Interviewer: The target is cell division protein FtsH from Dickeya.

Target sequence: MNRQQRLAAEKRQLLRRIQQQRLDLAAEKNRWLEMTAPYDACWQKWARVRRYLVLIPPAIAILGIRHPQRLIGFARRAATVWSTVKLVRAILPPPRH

Starting minibinder: PPIEKEIEKPLEPLIPFLKRLLKAAKKLIKDIKLLKKLIKEGKKNGGDPKDVKETLKFAKESEKEAKNVLKEVVKNAKRVYFIFFFLLA

This is the structural model for those sequences.
């Protein structure tokens, strides 16, 4: 085999390997998306509900006037979520200046 | 037979699968760079301009596909772990 034939063979072999890797990668991506599809559906529902969060401040004001004890229960739940966020931030090192 | 195992199965292997998928995408990008190097060497040795153009087009399309897979997978993984921590917290 001369040099030009050897280079052409190397190129063809690499092209076949890349084509196979593209097919394998596409299949693995699709499998990943199938495995995570329930979480994407949950995320899309949360995104829709997020747009209606503007209605919560008036509802809290009405509830606070009529039923302040229920508002305290809601505040305790919010504090629990906030404490979890603070714990995650405390684990992350602060940026050094 | 434990039916509960079938319900919880999809959650267990996500991290190793994601790492393997990202590694496979990076390996593909590395092989595409090697192909581009071979094309440049072939061009210097008087390679057919039509064949060089076609092979470069294939290399660009393959690289774009690999980068798109990485982008989609990373974006999806961020959403999955966000929802996972909210649902279990």
């Amino acid at each position: 085999m001369n040099r030009q034939q050897r280079l052409a063979a190397e190129k063809r072999q690499l092209l076949r390997r890349i084509q196979q890797q593209r097919l394998d990668l596409a299949a693995e991506k699709n499998r990943w998306l199938e495995m995570t599809a329930p979480y994407d559906a949950c995320w899309q529902k949360w995104a829709r509900v997020r747009r209606y969060l503007v209605l919560i401040p008036p509802a809290i004001a009405i509830l606070g006037i009529r039923h302040p004890q229920r508002l305290i229960g809601f505040a305790r739940r919010a504090a629990t979520v906030w404490s979890t966020v603070k714990l995650v931030r405390a684990i992350l090192p602060p940026p050094r200046h | 037979p434990p039916i509960e195992k079938e319900i919880e199965k999809p959650l267990e292997p996500l991290i190793p699968f994601l790492k393997r998928l990202l590694k496979a995408a990076k390996k593909l990008i590395k092989d595409i760079k090697l192909l581009k190097k071979l094309i440049k060497e072939g061009k210097k040795n008087g390679g057919d301009p039509k064949d060089v153009k076609e092979t470069l087009k294939f290399a660009k399309e393959s690289e774009k596909e690999a980068k798109n897979v990485l982008k989609e997978v990373v974006k999806n993984a961020k959403r999955v772990y966000f929802i996972f921590f909210f649902l279990l917290a």

Designer: All structures and binding outcomes here are computed predictions, not measurements.

Interviewer: The first mutant changes binder phenylalanine 17 to asparagine, phenylalanine 58 to histidine and valine 73 to leucine. On the target, the first touches Glu28, Arg31 and Trp32, the second Leu15, Ile18, Gln19 and Arg22, and the third Trp32. Gain, loss or no change?

Designer: A predicted loss, so the starting design remains the parent. Binder Asn17 and Leu73 still meet target Trp32, but His58 only grazes its patch. Losing two large nonpolar rings probably costs buried surface.

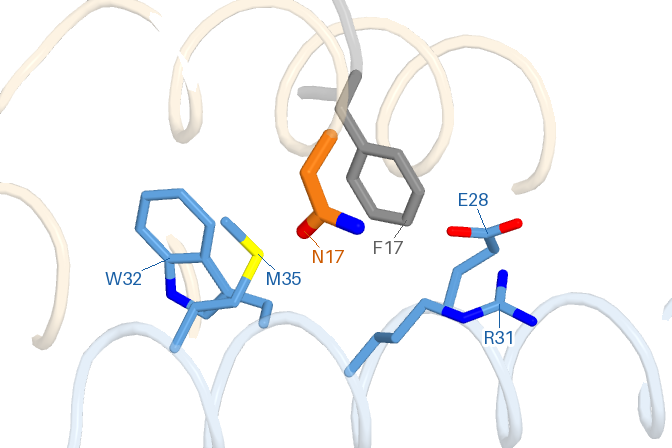
Phenylalanine 17 to asparagine, with the old side chain gray, the new one orange, and target Glu28, Arg31, Trp32 and Met35 blue. In every panel, a dashed line is a polar contact in that particular model; some don't hold up in repeat predictions, and the text doesn't count them.

Interviewer: Take leucine 18 to isoleucine and glutamate 65 to valine. The leucine rests on target Trp32, and the glutamate pairs with target Arg22. Say whether this raises binding.

Designer: It doesn't; predicted binding is flat, and a tie keeps the parent. The isoleucine holds the same contact, while the salt bridge disappears and seems dispensable.

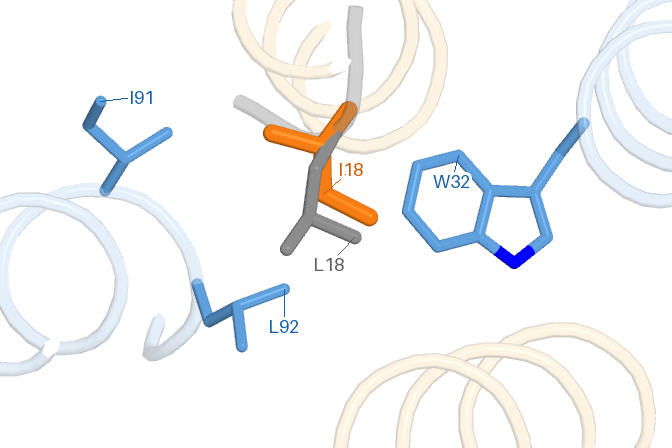
Leucine 18 to isoleucine, with target Trp32, Ile91 and Leu92.

Interviewer: Next are leucine 28 to aspartate, isoleucine 83 to leucine and leucine 87 to methionine. Binder Leu28 lies against target Ile18, Gln21 and Arg22, and the isoleucine against target Tyr39, Cys42 and Trp43. Is the mutant likely stickier?

Designer: No, it is predicted to be less sticky. The aspartate meets target Gln21 and Leu25, binder Leu83 keeps only target Trp43, and position 87 stays free. A charge in a largely nonpolar patch may be the problem.

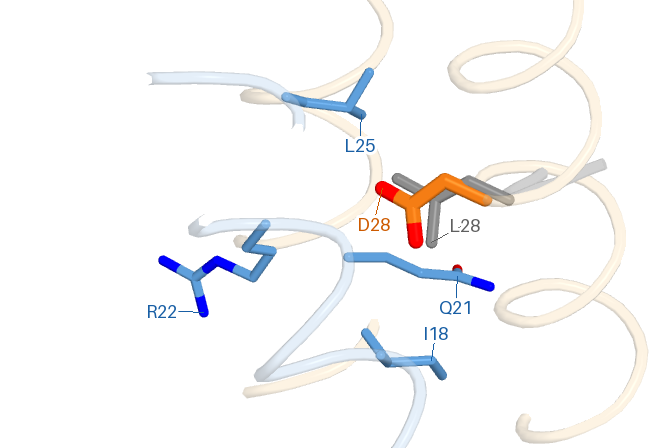
Leucine 28 to aspartate, with target Ile18, Gln21, Arg22 and Leu25.

Interviewer: Consider leucine 14 to serine and leucine 38 to alanine. The first covers target Trp32 and Met35; the second skims target Glu10, Lys11 and Leu14. Does this raise, lower or preserve binding?

Designer: Preserves it, in the model. Both smaller residues hardly reach the target, suggesting neither leucine is essential.

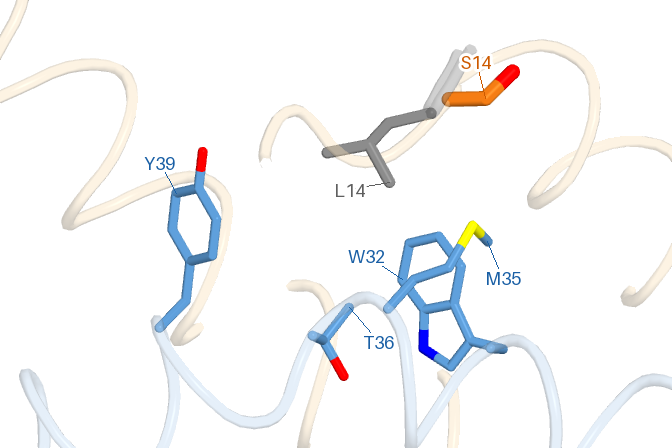
Leucine 14 to serine, with target Trp32, Met35, Thr36 and Tyr39.

Interviewer: Now leucine 11 to alanine and aspartate 31 to serine. The leucine touches target Tyr39. The aspartate touches target Leu14 and Ile18, pairs with Arg17 and hydrogen-bonds to Gln21. Gain, loss or no change?

Designer: No predicted change. The alanine loses contact, while the serine keeps target Ile18 and the hydrogen bond, which may be enough there.

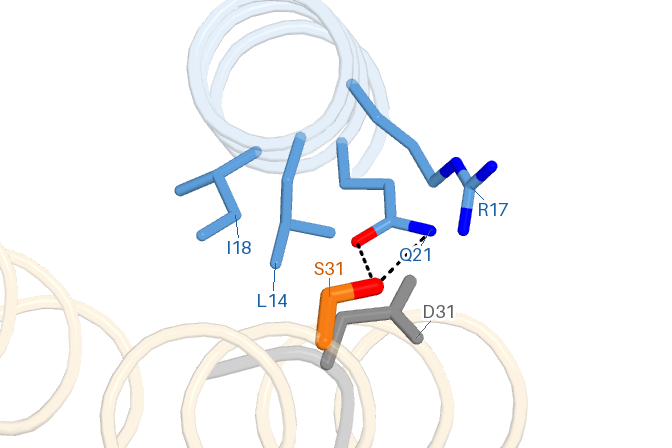
Aspartate 31 to serine, with target Leu14, Arg17, Ile18 and Gln21.

Interviewer: Still on the starting design, take leucine 28 to phenylalanine, phenylalanine 58 to leucine and valine 73 to leucine. The first two share target Ile18 and Arg22; the valine meets target Trp32. Does binding rise?

Designer: It doesn't; predicted binding falls. Binder Phe28 adds target Leu25 and binder Leu73 keeps its contact, but Leu58 scarcely reaches its patch. Both mutants replacing Phe58 lose, suggesting its ring matters, though both also carry Leu73.

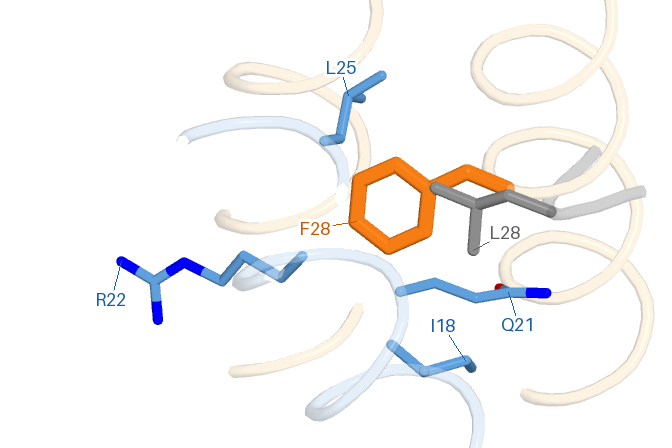
Leucine 28 to phenylalanine, with target Ile18, Gln21, Arg22 and Leu25.

Interviewer: Try leucine 28 to tryptophan, in that same patch, with glutamate 72 to lysine. The glutamate pairs with target Lys29. Likely stickier?

Designer: No, less sticky by prediction. The tryptophan adds target Leu25, but binder Phe58 and Ser62 lose target Arg22, and the new lysine faces a like charge. Crowding, repulsion or both could be responsible.

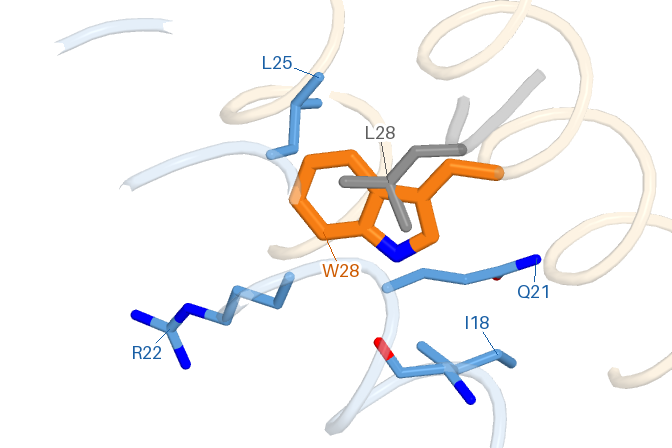
Leucine 28 to tryptophan, with target Ile18, Gln21, Arg22 and Leu25.

Interviewer: Consider leucine 21 to valine, glutamate 65 to phenylalanine and phenylalanine 84 to methionine. On the target, the first touches Glu28 and Trp32, the second Arg22, the third Tyr39. Is binding raised, lowered or preserved?

Designer: Raised, by prediction, and this becomes the parent. The valine keeps target Glu28, the methionine keeps Tyr39, and the new ring spreads over target Arg22, Leu25 and Ala26. That added burial may help, but no edit is isolated.

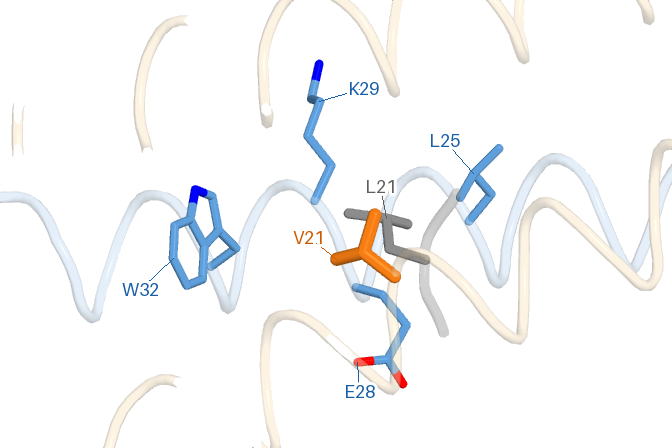
Leucine 21 to valine, with target Leu25, Glu28, Lys29 and Trp32.

Interviewer: Next, lysine 27 to histidine and alanine 89 to tryptophan. They brush target Gln21 and Val81, respectively. Gain, loss or no change?

Designer: A computed loss. The histidine still brushes its neighbour, the tryptophan finds no lasting partner, and binder Ala24 loses target Leu25. These small changes don't clearly explain it.

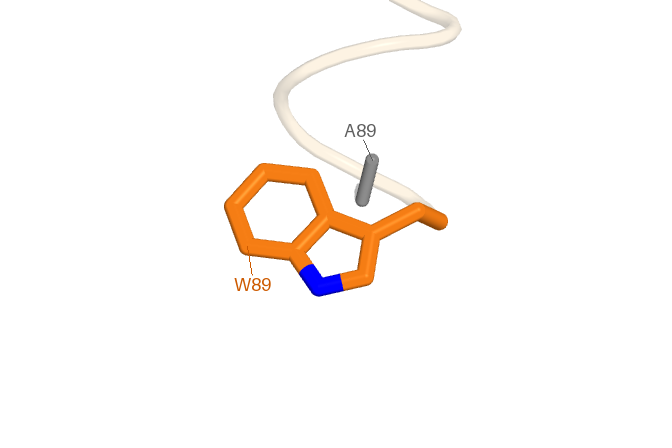
Alanine 89 to tryptophan, with no target residue close enough to draw.

Interviewer: Take aspartate 31 to serine, leucine 38 to valine and isoleucine 83 to valine. In this parent, the aspartate pairs with target Arg17, the leucine touches target Glu10, and the isoleucine target Cys42 and Trp43. Say whether binding rises.

Designer: It does in the model, and all three carry forward. Binder Val38 nestles among target Leu7, Glu10, Lys11 and Leu14, and binder Val83 adds target Tyr39. The serine again gives up the salt bridge. Since it appeared in a neutral mutant earlier, better fit of the valines is the likelier reason.

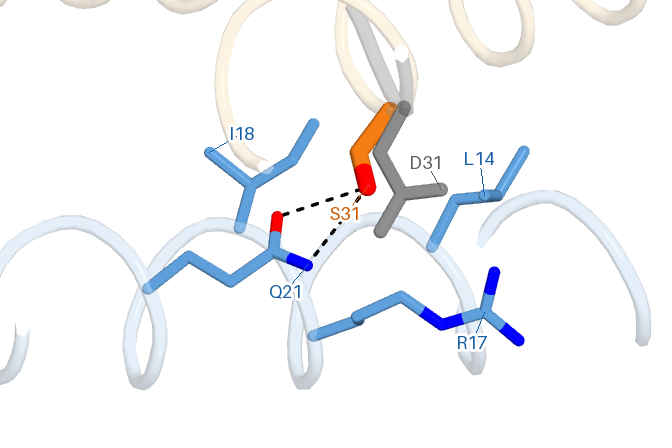
Aspartate 31 to serine, with target Leu14, Arg17, Ile18 and Gln21.

Interviewer: Now glutamate 4 to alanine, leucine 87 to lysine and leucine 88 to glutamine. Only the leucines touch the target, at Trp46 and Tyr39 respectively. Likely stickier?

Designer: No, predicted unchanged. None of the replacements holds a contact, so packing at this tip looks optional.

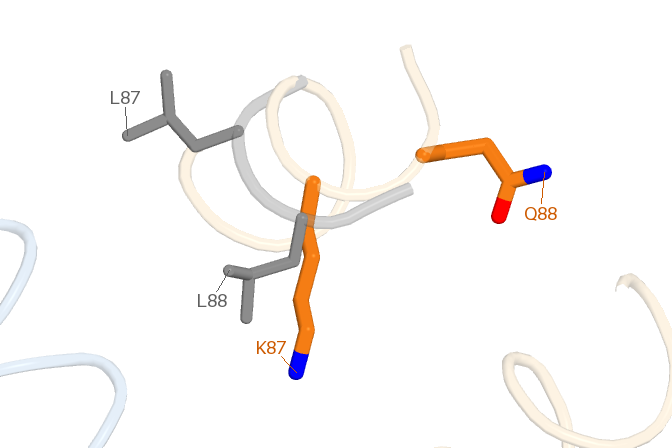
Leucine 87 to lysine and leucine 88 to glutamine, with no target residue near enough to draw.

Interviewer: Consider proline 10 to alanine and asparagine 76 to serine. The proline is off the interface; the asparagine hydrogen-bonds to target Trp32, Thr36 and Asp40 and touches Leu33. Do they raise, lower or preserve binding?

Designer: They raise predicted binding, giving a new parent. The serine lies against target Trp32 and keeps only that hydrogen bond, so contacts alone don't explain the gain. Alanine may steady the first helix, or serine may fit more easily.

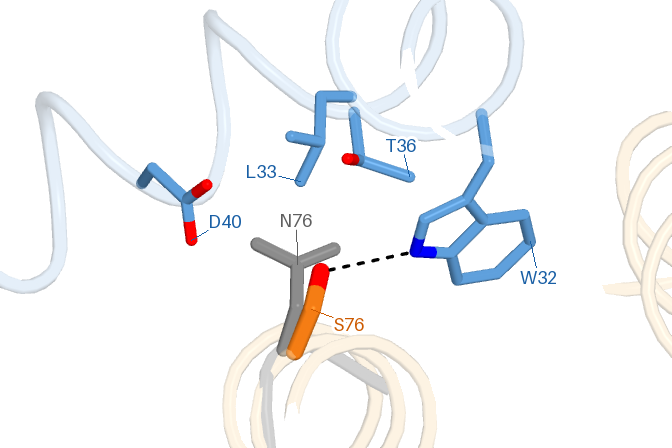
Asparagine 76 to serine, with target Trp32, Leu33, Thr36 and Asp40.

Interviewer: Next are lysine 19 to asparagine, leucine 22 to tyrosine and serine 62 to histidine. Only the serine has a steady contact, a hydrogen bond to target Arg22. Gain, loss or no change?

Designer: No computed change, though the binder shifts. The histidine leans on target Ile18 and Arg22, perhaps offsetting the lost bond.

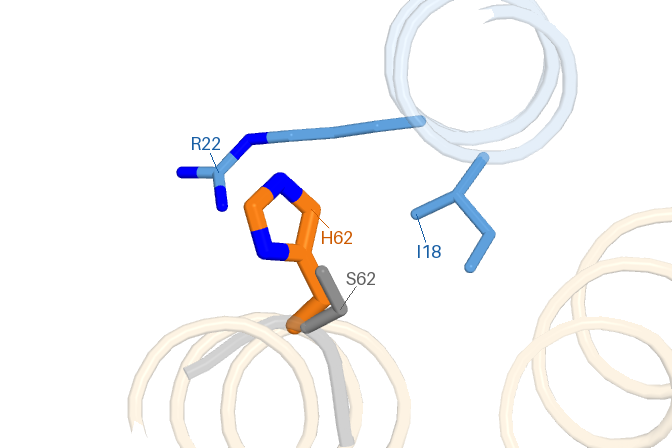
Serine 62 to histidine, with target Ile18 and Arg22.

Interviewer: Take isoleucine 15 to glutamine, valine 69 to threonine and lysine 78 to glycine. Just the valine meets the target, at Leu25 and Lys29. Does binding rise?

Designer: It doesn't; modelled binding is level. Threonine keeps both contacts, probably because it shares valine's branched shape.

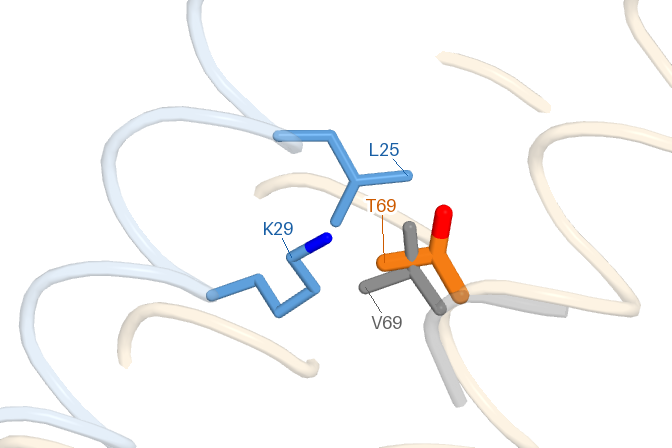
Valine 69 to threonine, with target Leu25 and Lys29.

Interviewer: Try asparagine 45 to serine and valine 73 to isoleucine. The first makes a backbone hydrogen bond with target Gln4; the second touches target Trp32. Likely stickier?

Designer: No, expected to be unchanged. The bond survives, plausibly because it doesn't need that side chain, and the isoleucine adds target Lys29 without evident benefit.

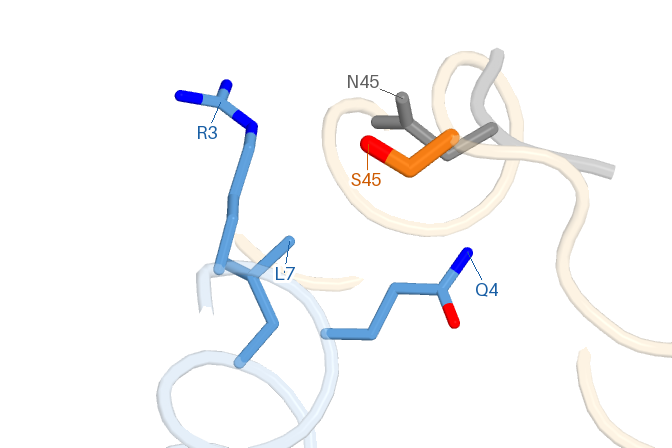
Asparagine 45 to serine, with target Arg3, Gln4 and Leu7.

Interviewer: Consider lysine 19 to asparagine, off the interface, and valine 80 to alanine, against target Thr36 and Tyr39. Is binding raised, lowered or preserved?

Designer: Preserved, as computed. The alanine still reaches target Tyr39, which apparently suffices.

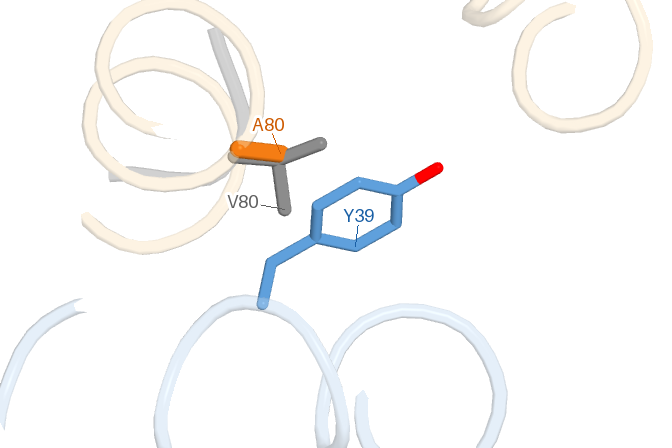
Valine 80 to alanine, with target Tyr39.

Interviewer: Now phenylalanine 65 to valine, glutamate 72 to serine and leucine 87 to methionine. On the target, the ring covers Arg22, Leu25 and Ala26, the glutamate pairs with Lys29, and the leucine grazes Arg89. Gain, loss or no change?

Designer: No predicted change, although those contacts fade or vanish. That cautions against crediting binder Phe65 alone for the earlier gain, and suggests this salt bridge is expendable too.

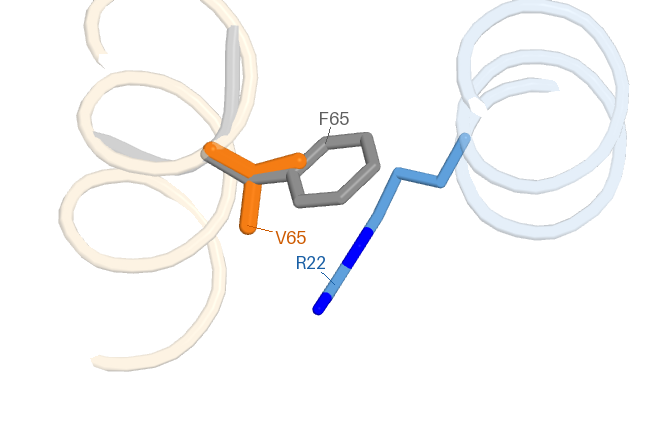
Phenylalanine 65 to valine, with target Arg22.

Interviewer: Take leucine 35 to proline, phenylalanine 65 to valine and phenylalanine 82 to leucine. The leucine sits among target Leu14, Leu15 and Ile18, binder Phe65 covers the same patch as before, and binder Phe82 meets target Trp43 and Trp46. Say whether binding rises.

Designer: It doesn't; predicted binding drops. The proline keeps only target Ile18, the new leucine only Trp43, and the valine makes glancing contact. Binder Ser31 and Ile32 also lose target Ile18, so proline may be distorting the first helix.

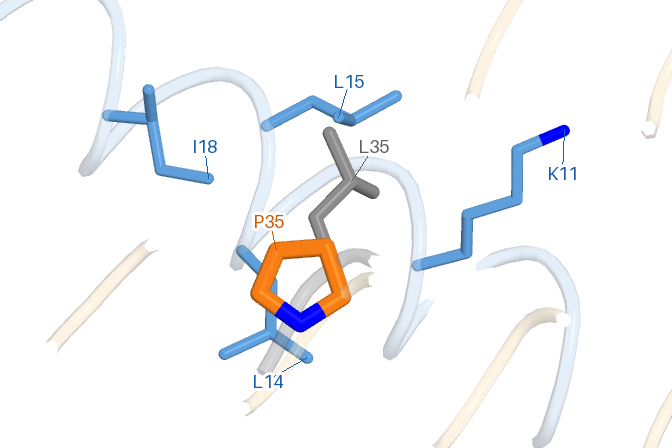
Leucine 35 to proline, with target Lys11, Leu14, Leu15 and Ile18.

Interviewer: Which design is best overall?

Designer: The current parent, carrying Ala10, Val21, Ser31, Val38, Phe65, Ser76, Val83 and Met84. It is predicted to bind far better than the start, with a confidently modelled interface.

Final sequence: PPIEKEIEKALEPLIPFLKRVLKAAKKLIKSIKLLKKVIKEGKKNGGDPKDVKETLKFAKESEKFAKNVLKEVVKSAKRVYFVMFFLLA

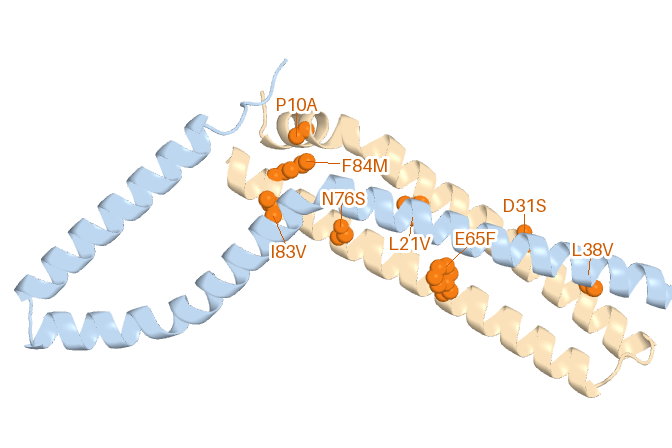
The final complex, with the target pale blue, the binder pale orange and changed side chains as orange spheres.

Interviewer: What does this target want from a binder?

Designer: The predictions favor two intact helices laying well-fitted nonpolar side chains along the target. Around target Leu14, Leu15 and Ile18, they favor keeping binder Leu28, Leu35 and the aromatic Phe58. Binder Val73 and a small polar Ser76 meet target Trp32, with binder Phe17 alongside. Compact valines suit binder positions 38 and 83, and binder Phe82 covers target Trp43 and Trp46. Salt bridges from binder positions 31, 65 and 72 appear optional.

They disfavor a charge or large ring at binder position 28, smaller residues at 58, proline at 35 and a positive charge facing target Lys29. Because every mutant combines edits, each preference remains an inference.